Student: The target is DNA gyrase subunit A from Microbacterium, possibly just one domain, and the site is a mostly helical surface that includes the start of the chain.

Target sequence: MTADRKNLLTRREIVAAYVAVLDRLDEFVQICATTQGGRDQVRAAVQDAFGLTEIPSEAVLTMQMHRLSPPERQKVRDELAALDAEIERNGY

Starting nanobody: EVQLVESGGGLVQAGGSLGLSCSASGLTLDDLFMGWYRQAPGKQREFVARITSDGSTDYADTVKGRFTISRDNAKNTVYLQMNSLKPEDTAVYYCSSLNFFLDEYWGQGTLVTVSS

Backbone model:
């Protein structure tokens, strides 16, 4: 697999996970605040609740808090749309 | 500023082995994954292997069973052990990382030449 294809598909998974968490932010916060154990347990709970693979599940836990603002949420949605358009153009 | 430096490249005979390393340095190196890519002359750069910070691995089909990626988080170093090398493995090998901010970093590359 080319580096471009691998990296584009990986970035798409991460950005899609950002959108999913931002669209259900109260559920995400609830899981983080109430899951017993450490970081690994929180990641696994988030992974299960949002149907994520490992890399995106780690990425959402490390998402910067300023992305919660409405303009930043829109940038994340725009990036997902741009990634989807690029994936379609390349036939992935 | 994150800097990735590859080492260990060189000339090796077909069927031989070679180990590469990639040292990462910088103010904040919190990675989602680190990995290896390669580019043969006249070819597109291709994925070889990647490893997450907790040790989960992913390999290109062309290297599965011959190459092993590993990491030492205390040294901020990622390794690629290459066994049963073929002339088709001849390429410049690049280390790469994706951090928590989704910033992508690349090393300058190290040349591996596999002679028949």
């Amino acid at each position: 697999m080319t580096a471009d294809r691998k990296n584009l598909l990986t970035r798409r998974e991460i950005v899609a996970a950002y959108v999913a968490v931002l669209d259900r932010l109260d559920e995400f916060v609830q899981i983080c605040a109430t899951t017993q154990g450490g970081r690994d347990q929180v990641r696994a709970a988030v992974q299960d609740a949002f149907g994520l693979t490992e890399i995106p599940s780690e990425a959402v836990l490390t998402m910067q808090m300023h992305r919660l603002s409405p303009p930043e949420r829109q940038k994340v949605r725009d990036e997902l749309a741009a990634l989807d358009a690029e994936i379609e153009r390349n036939g992935y | 500023e994150v800097q990735l430096v590859e080492s260990g490249g060189g000339l090796v005979q077909a069927g031989g082995s070679l180990g590469l390393s990639c040292s990462a340095s910088g103010l904040t190196l919190d990675d989602l994954f680190m990995g290896w890519y390669r580019q043969a002359p006249g070819k597109q750069r291709e994925f070889v292997a990647r490893i997450t910070s907790d040790g989960s691995t992913d390999y290109a089909d062309t290297v599965k069973g011959r190459f092993t990626i590993s990491r030492d988080n205390a040294k901020n170093t990622v390794y690629l052990q290459m066994n049963s090398l073929k002339p088709e493995d001849t390429a410049v090998y690049y280390c790469s990382s994706l951090n928590f901010f989704l910033d992508e970093y690349w090393g300058q590359g190290t040349l591996v030449t596999v002679s028949s």

Tutor: Every structure and binding outcome we discuss is a computed prediction, with no assay behind it. We compare each variant with the parent sequence, the best binder so far.

Student: Binder F33 rests on target T10 and I55, S53 has no steady contact, and D58 forms a salt bridge with target K6. Is F33L/S53F/D58T predicted to be the better binder?

Tutor: No, predicted far worse, with no reliable pose. Losing the salt bridge may contribute, but the mutations' effects are entangled.

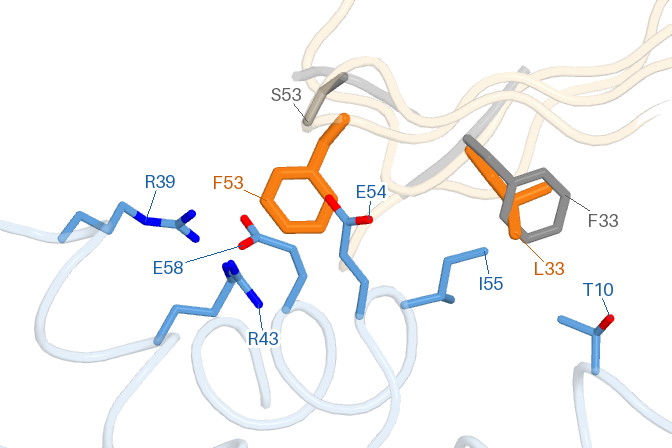
F33L and S53F overlaid on the parent pose, with old side chains gray, new ones orange, and target residues including T10, E54 and I55 blue. The close-ups each come from a single predicted structure, whose polar contacts are dashed; the text follows the consensus of the predictions, so the two can differ.

Student: Binder T52 touches target I55, D54 sits near the like-charged target E54, and L102 lies against target R11, I14 and Y18. Does T52W/D54H/L102W raise, lower or preserve binding?

Tutor: It lowers predicted binding sharply, leaving the placement uncertain. Two tryptophans may be too bulky here.

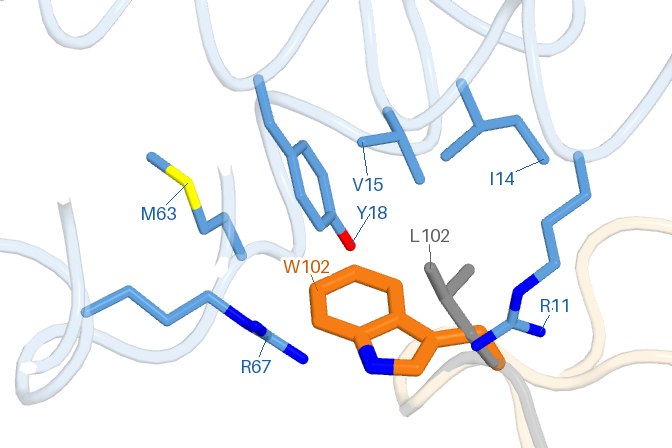
L102W overlaid on the parent pose near target R11, I14 and Y18.

Student: In CDR3, F101 leans on target Q64. Does F101N improve complementarity?

Tutor: No, predicted binding worsens greatly. Asparagine only grazes Q64, and binder L102 loses target Y18. A large side chain may help support this loop.

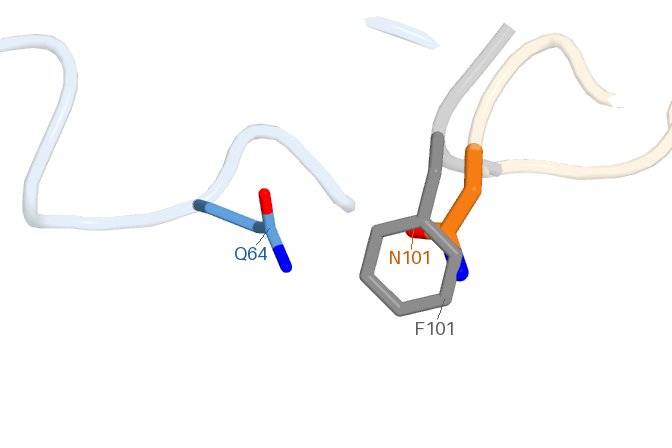
F101N beside target Q64.

Student: Binder L32 touches target E58 and A59, D54 is near target E54, and E104 hydrogen-bonds to target N7. Does L32I/D54Y/E104I weaken or strengthen the grip?

Tutor: It weakens the modelled grip severely. No dependable pose emerges, so contacts cannot explain why.

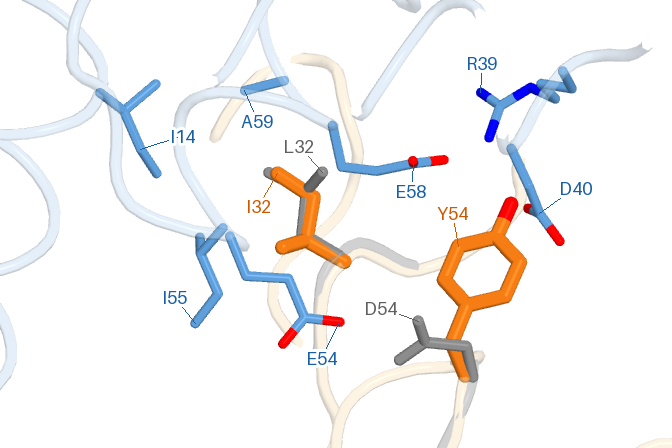
D54Y and L32I overlaid on the parent pose near target E54, E58 and A59.

Student: In CDR2, S56 hydrogen-bonds to target E54. Is S56F predicted to bind better?

Tutor: Yes, predicted better, and it joins the parent sequence. The ring packs against E54, and covering that surface probably outweighs a hydrogen bond that water can replace.

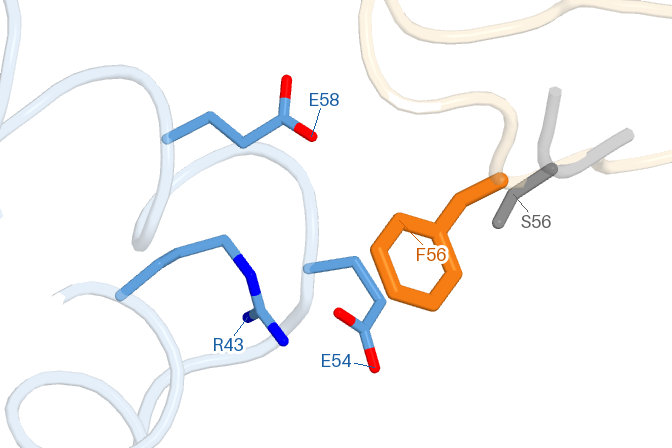
S56F with target R43, E54 and E58.

Student: Binder F33 and R50 both contact target T10 and I55, with R50 near the positive target K6. L98 skims target R11 and I14. What does F33L/R50E/L98S do to binding?

Tutor: Predicted binding falls steeply, with no trustworthy pose. Glutamate might seem to suit K6, but arginine's packing and hydrogen bond to T10 may matter more, as may the other mutations.

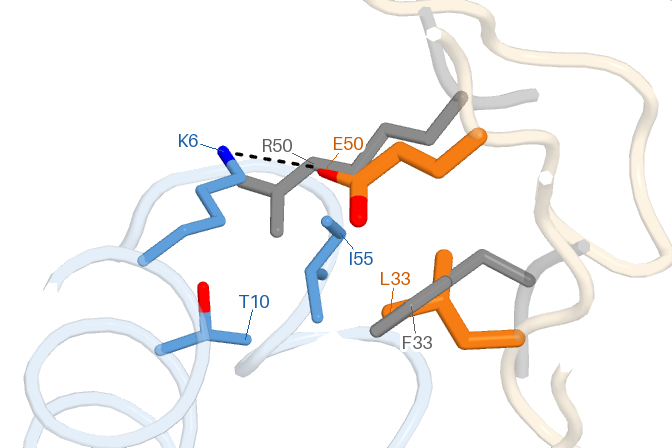
R50E and F33L with target K6, T10 and I55.

Student: Binder D58 pairs with target K6, L98 brushes target R11 and I14, and F101 meets target Q64. Does D58R/L98F/F101Y improve the fit?

Tutor: No, computed binding is much worse and the pose is unresolved. Replacing a salt bridge with repulsion is a plausible cause.

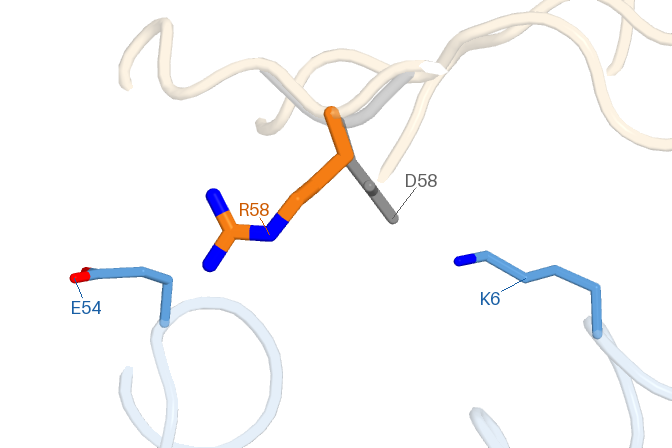
D58R overlaid on the parent pose near target K6 and E54.

Student: Binder T52 now touches target I55 and hydrogen-bonds to target E58. F56 covers target E54, and F100 target T62. How does T52S/F56S/F100Y affect the grip?

Tutor: It greatly weakens the predicted grip, leaving no convincing pose. Undoing the favorable S56F probably contributes.

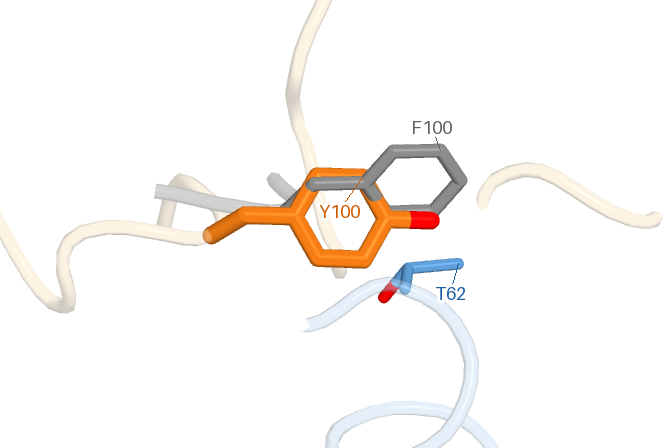
F100Y beside target T62.

Student: Binder L32 touches target A59, F33 target T10 and I55, and T52 target I55 and E58. Is L32I/F33N/T52I the better binder?

Tutor: No, predicted far worse, without a settled placement. Removing both the ring and the hydrogen-bonding hydroxyl may disrupt this patch.

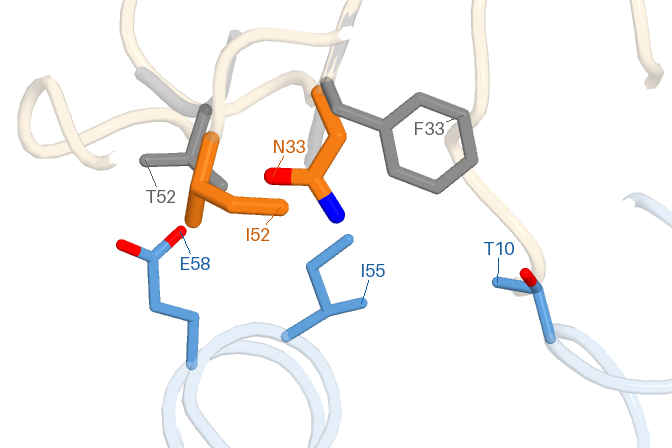
T52I and F33N overlaid on the parent pose near target T10, I55 and E58.

Student: With binder L32 on target A59, T52 on target I55 and E58, and F56 on target E54, does L32Y/T52S/F56S raise, lower or preserve binding?

Tutor: It lowers expected binding a great deal, and the pose is unreliable. The ring at 56 is gone again, and tyrosine may crowd position 32.

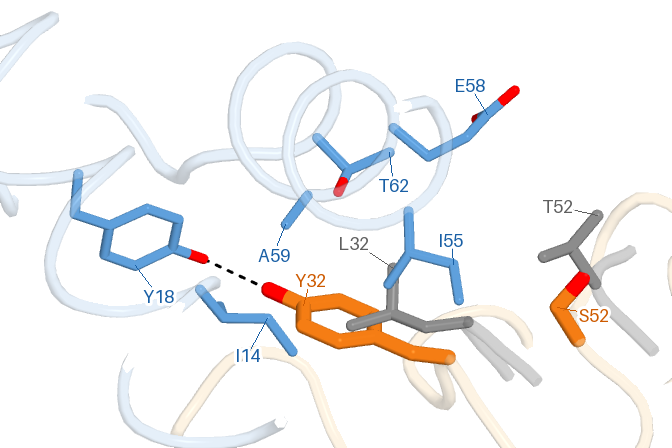
L32Y and T52S with target I55, E58 and A59.

Student: Does T52S alone improve complementarity where the threonine meets target I55 and E58?

Tutor: No, predicted binding is about unchanged, so T52 stays. Serine loses I55, and binder L102 loses target Y18. However, serine keeps the hydrogen bond to E58 and binder S53 adds another, which may compensate.

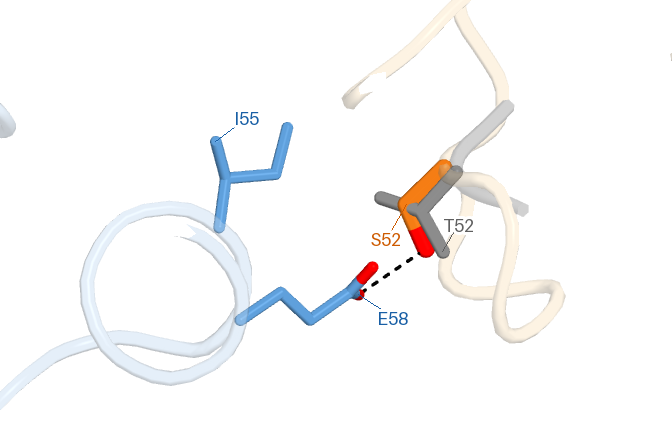
T52S with target I55 and E58.

Student: Binder D54 now lies near target D40 and E58, N99 has no stable partner, and F101 touches target Q64. Does D54A/N99D/F101Y weaken or strengthen the grip?

Tutor: It strengthens the predicted grip, and all three enter the parent sequence. A54 and D99 make no steady contact, Y101 keeps Q64, and binder E104 loses its bond to target N7. Relief of repulsion between acids is a likely reason, though no variant isolates it.

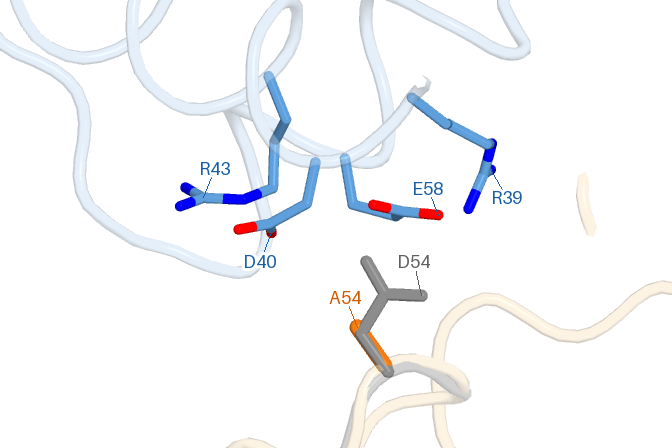
D54A with target R39, D40, R43 and E58.

Student: In CDR1, T28 has no lasting target contact. Is T28S predicted to be better?

Tutor: No, predicted comparable, and it is not kept. Serine makes no steady contact either, which presumably explains it.

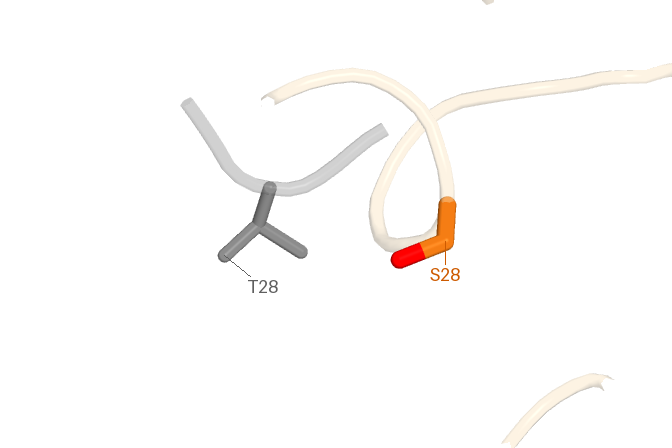
T28S with the old binder overlaid on the new pose and no target residue close enough to draw.

Student: In CDR1, F33 still rests on target T10 and I55. What does F33L alone do to binding?

Tutor: It lowers predicted binding. Leucine keeps I55 but loses T10. Binder A54 gains contact with target E58, and F100 with target Q64, apparently too little to replace the ring's coverage.

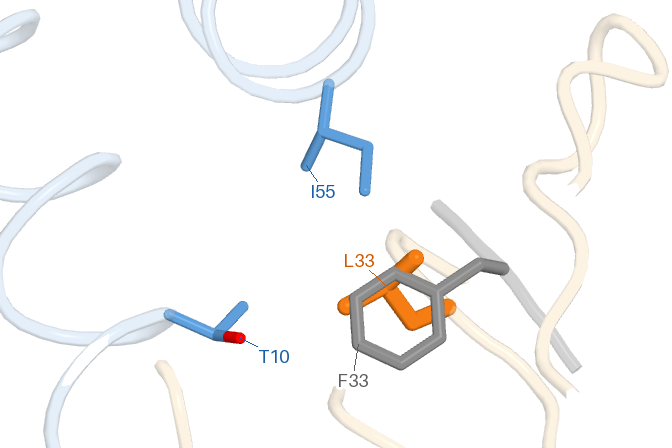
F33L with target T10 and I55.

Student: Binder Y101 lies against target Q64. Does Y101R improve the fit?

Tutor: No, modelled binding is essentially unchanged, so tyrosine stays. Arginine hardly reaches Q64, but binder F100 shifts there from target T62, and E104 regains its bond to target N7. These adjustments may offset the lost packing.

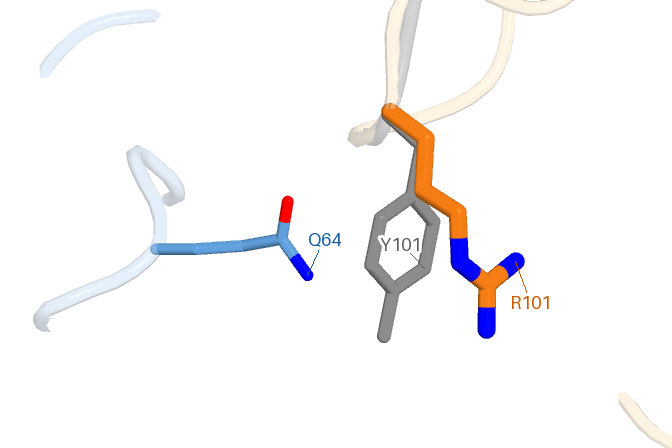
Y101R beside target Q64.

Student: Binder L29 has no steady contact, F33 covers target T10 and I55, and E104 just brushes target N7. Does L29N/F33L/E104S loosen or tighten the grip?

Tutor: It tightens the predicted grip and becomes the parent sequence. N29 and S104 have no stable partners, and L33 keeps only I55. Binder A54 gains a backbone hydrogen bond to target E58, while T52 loses I55. Since F33L alone hurts, one or both companions presumably help, but the contacts do not show how.

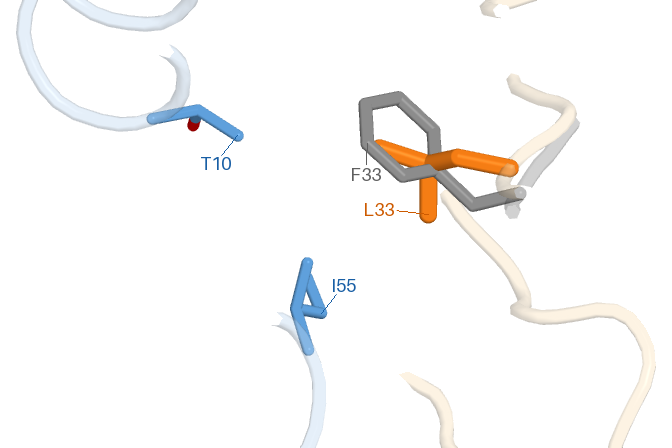
F33L in the triple variant, with target T10 and I55.

Student: Binder F56 now covers target R43 and E54, L98 grazes target I14, and Y101 meets target Q64. Is F56S/L98M/Y101D predicted to be the better binder?

Tutor: No, predicted far worse. S56 hydrogen-bonds to E54, M98 still grazes I14, and D101 only skims target Q64 and R67. Binder Y37 loses packing on target N7, and the backbone bonds from A54 to target E58 and F100 to target Q64 disappear. Losing both rings is the likeliest cause.

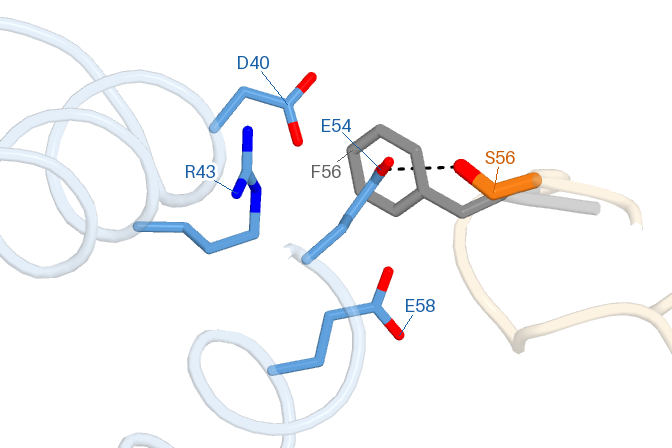
F56S with target D40, R43, E54 and E58.

Student: Which design is best overall?

Tutor: The one carrying L29N/F33L/D54A/S56F/N99D/F101Y/E104S. It is predicted to bind far better than the start, with a confidently modelled interface.

Its sequence: EVQLVESGGGLVQAGGSLGLSCSASGLTNDDLLMGWYRQAPGKQREFVARITSAGFTDYADTVKGRFTISRDNAKNTVYLQMNSLKPEDTAVYYCSSLDFYLDSYWGQGTLVTVSS

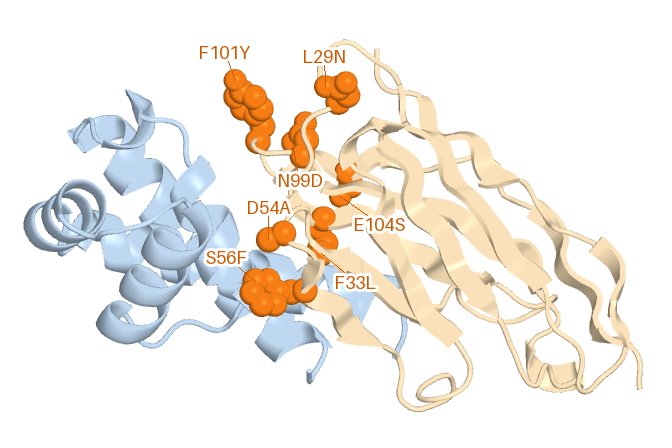
The final complex, with the target pale blue, the binder pale orange and side chains that differ from the start as orange spheres.

Student: What does this target want from a binder?

Tutor: The predictions favor an aromatic ring at binder position 56, against target R43 and E54, and a large side chain at 101, near target Q64. Threonine or serine suits 52, hydrogen-bonding to target E58, and a small neutral residue probably suits 54. Taken alone, phenylalanine beats leucine at 33, although the best design carries leucine.

The best design also retains hydrophobic L32 on target E58 and A59, F100 on target T62, and L102 on target R11, I14 and Y18. Framework Y37, Q44, R45 and F47 hold the target's N-terminal stretch, while R50 bonds to target T10 and D58 pairs with target K6.

The predictions argue against short polar residues at 56 and 101. Charge reversals at 50 or 58 and tryptophans at 52 or 102 also look risky, though that evidence comes only from combined mutations.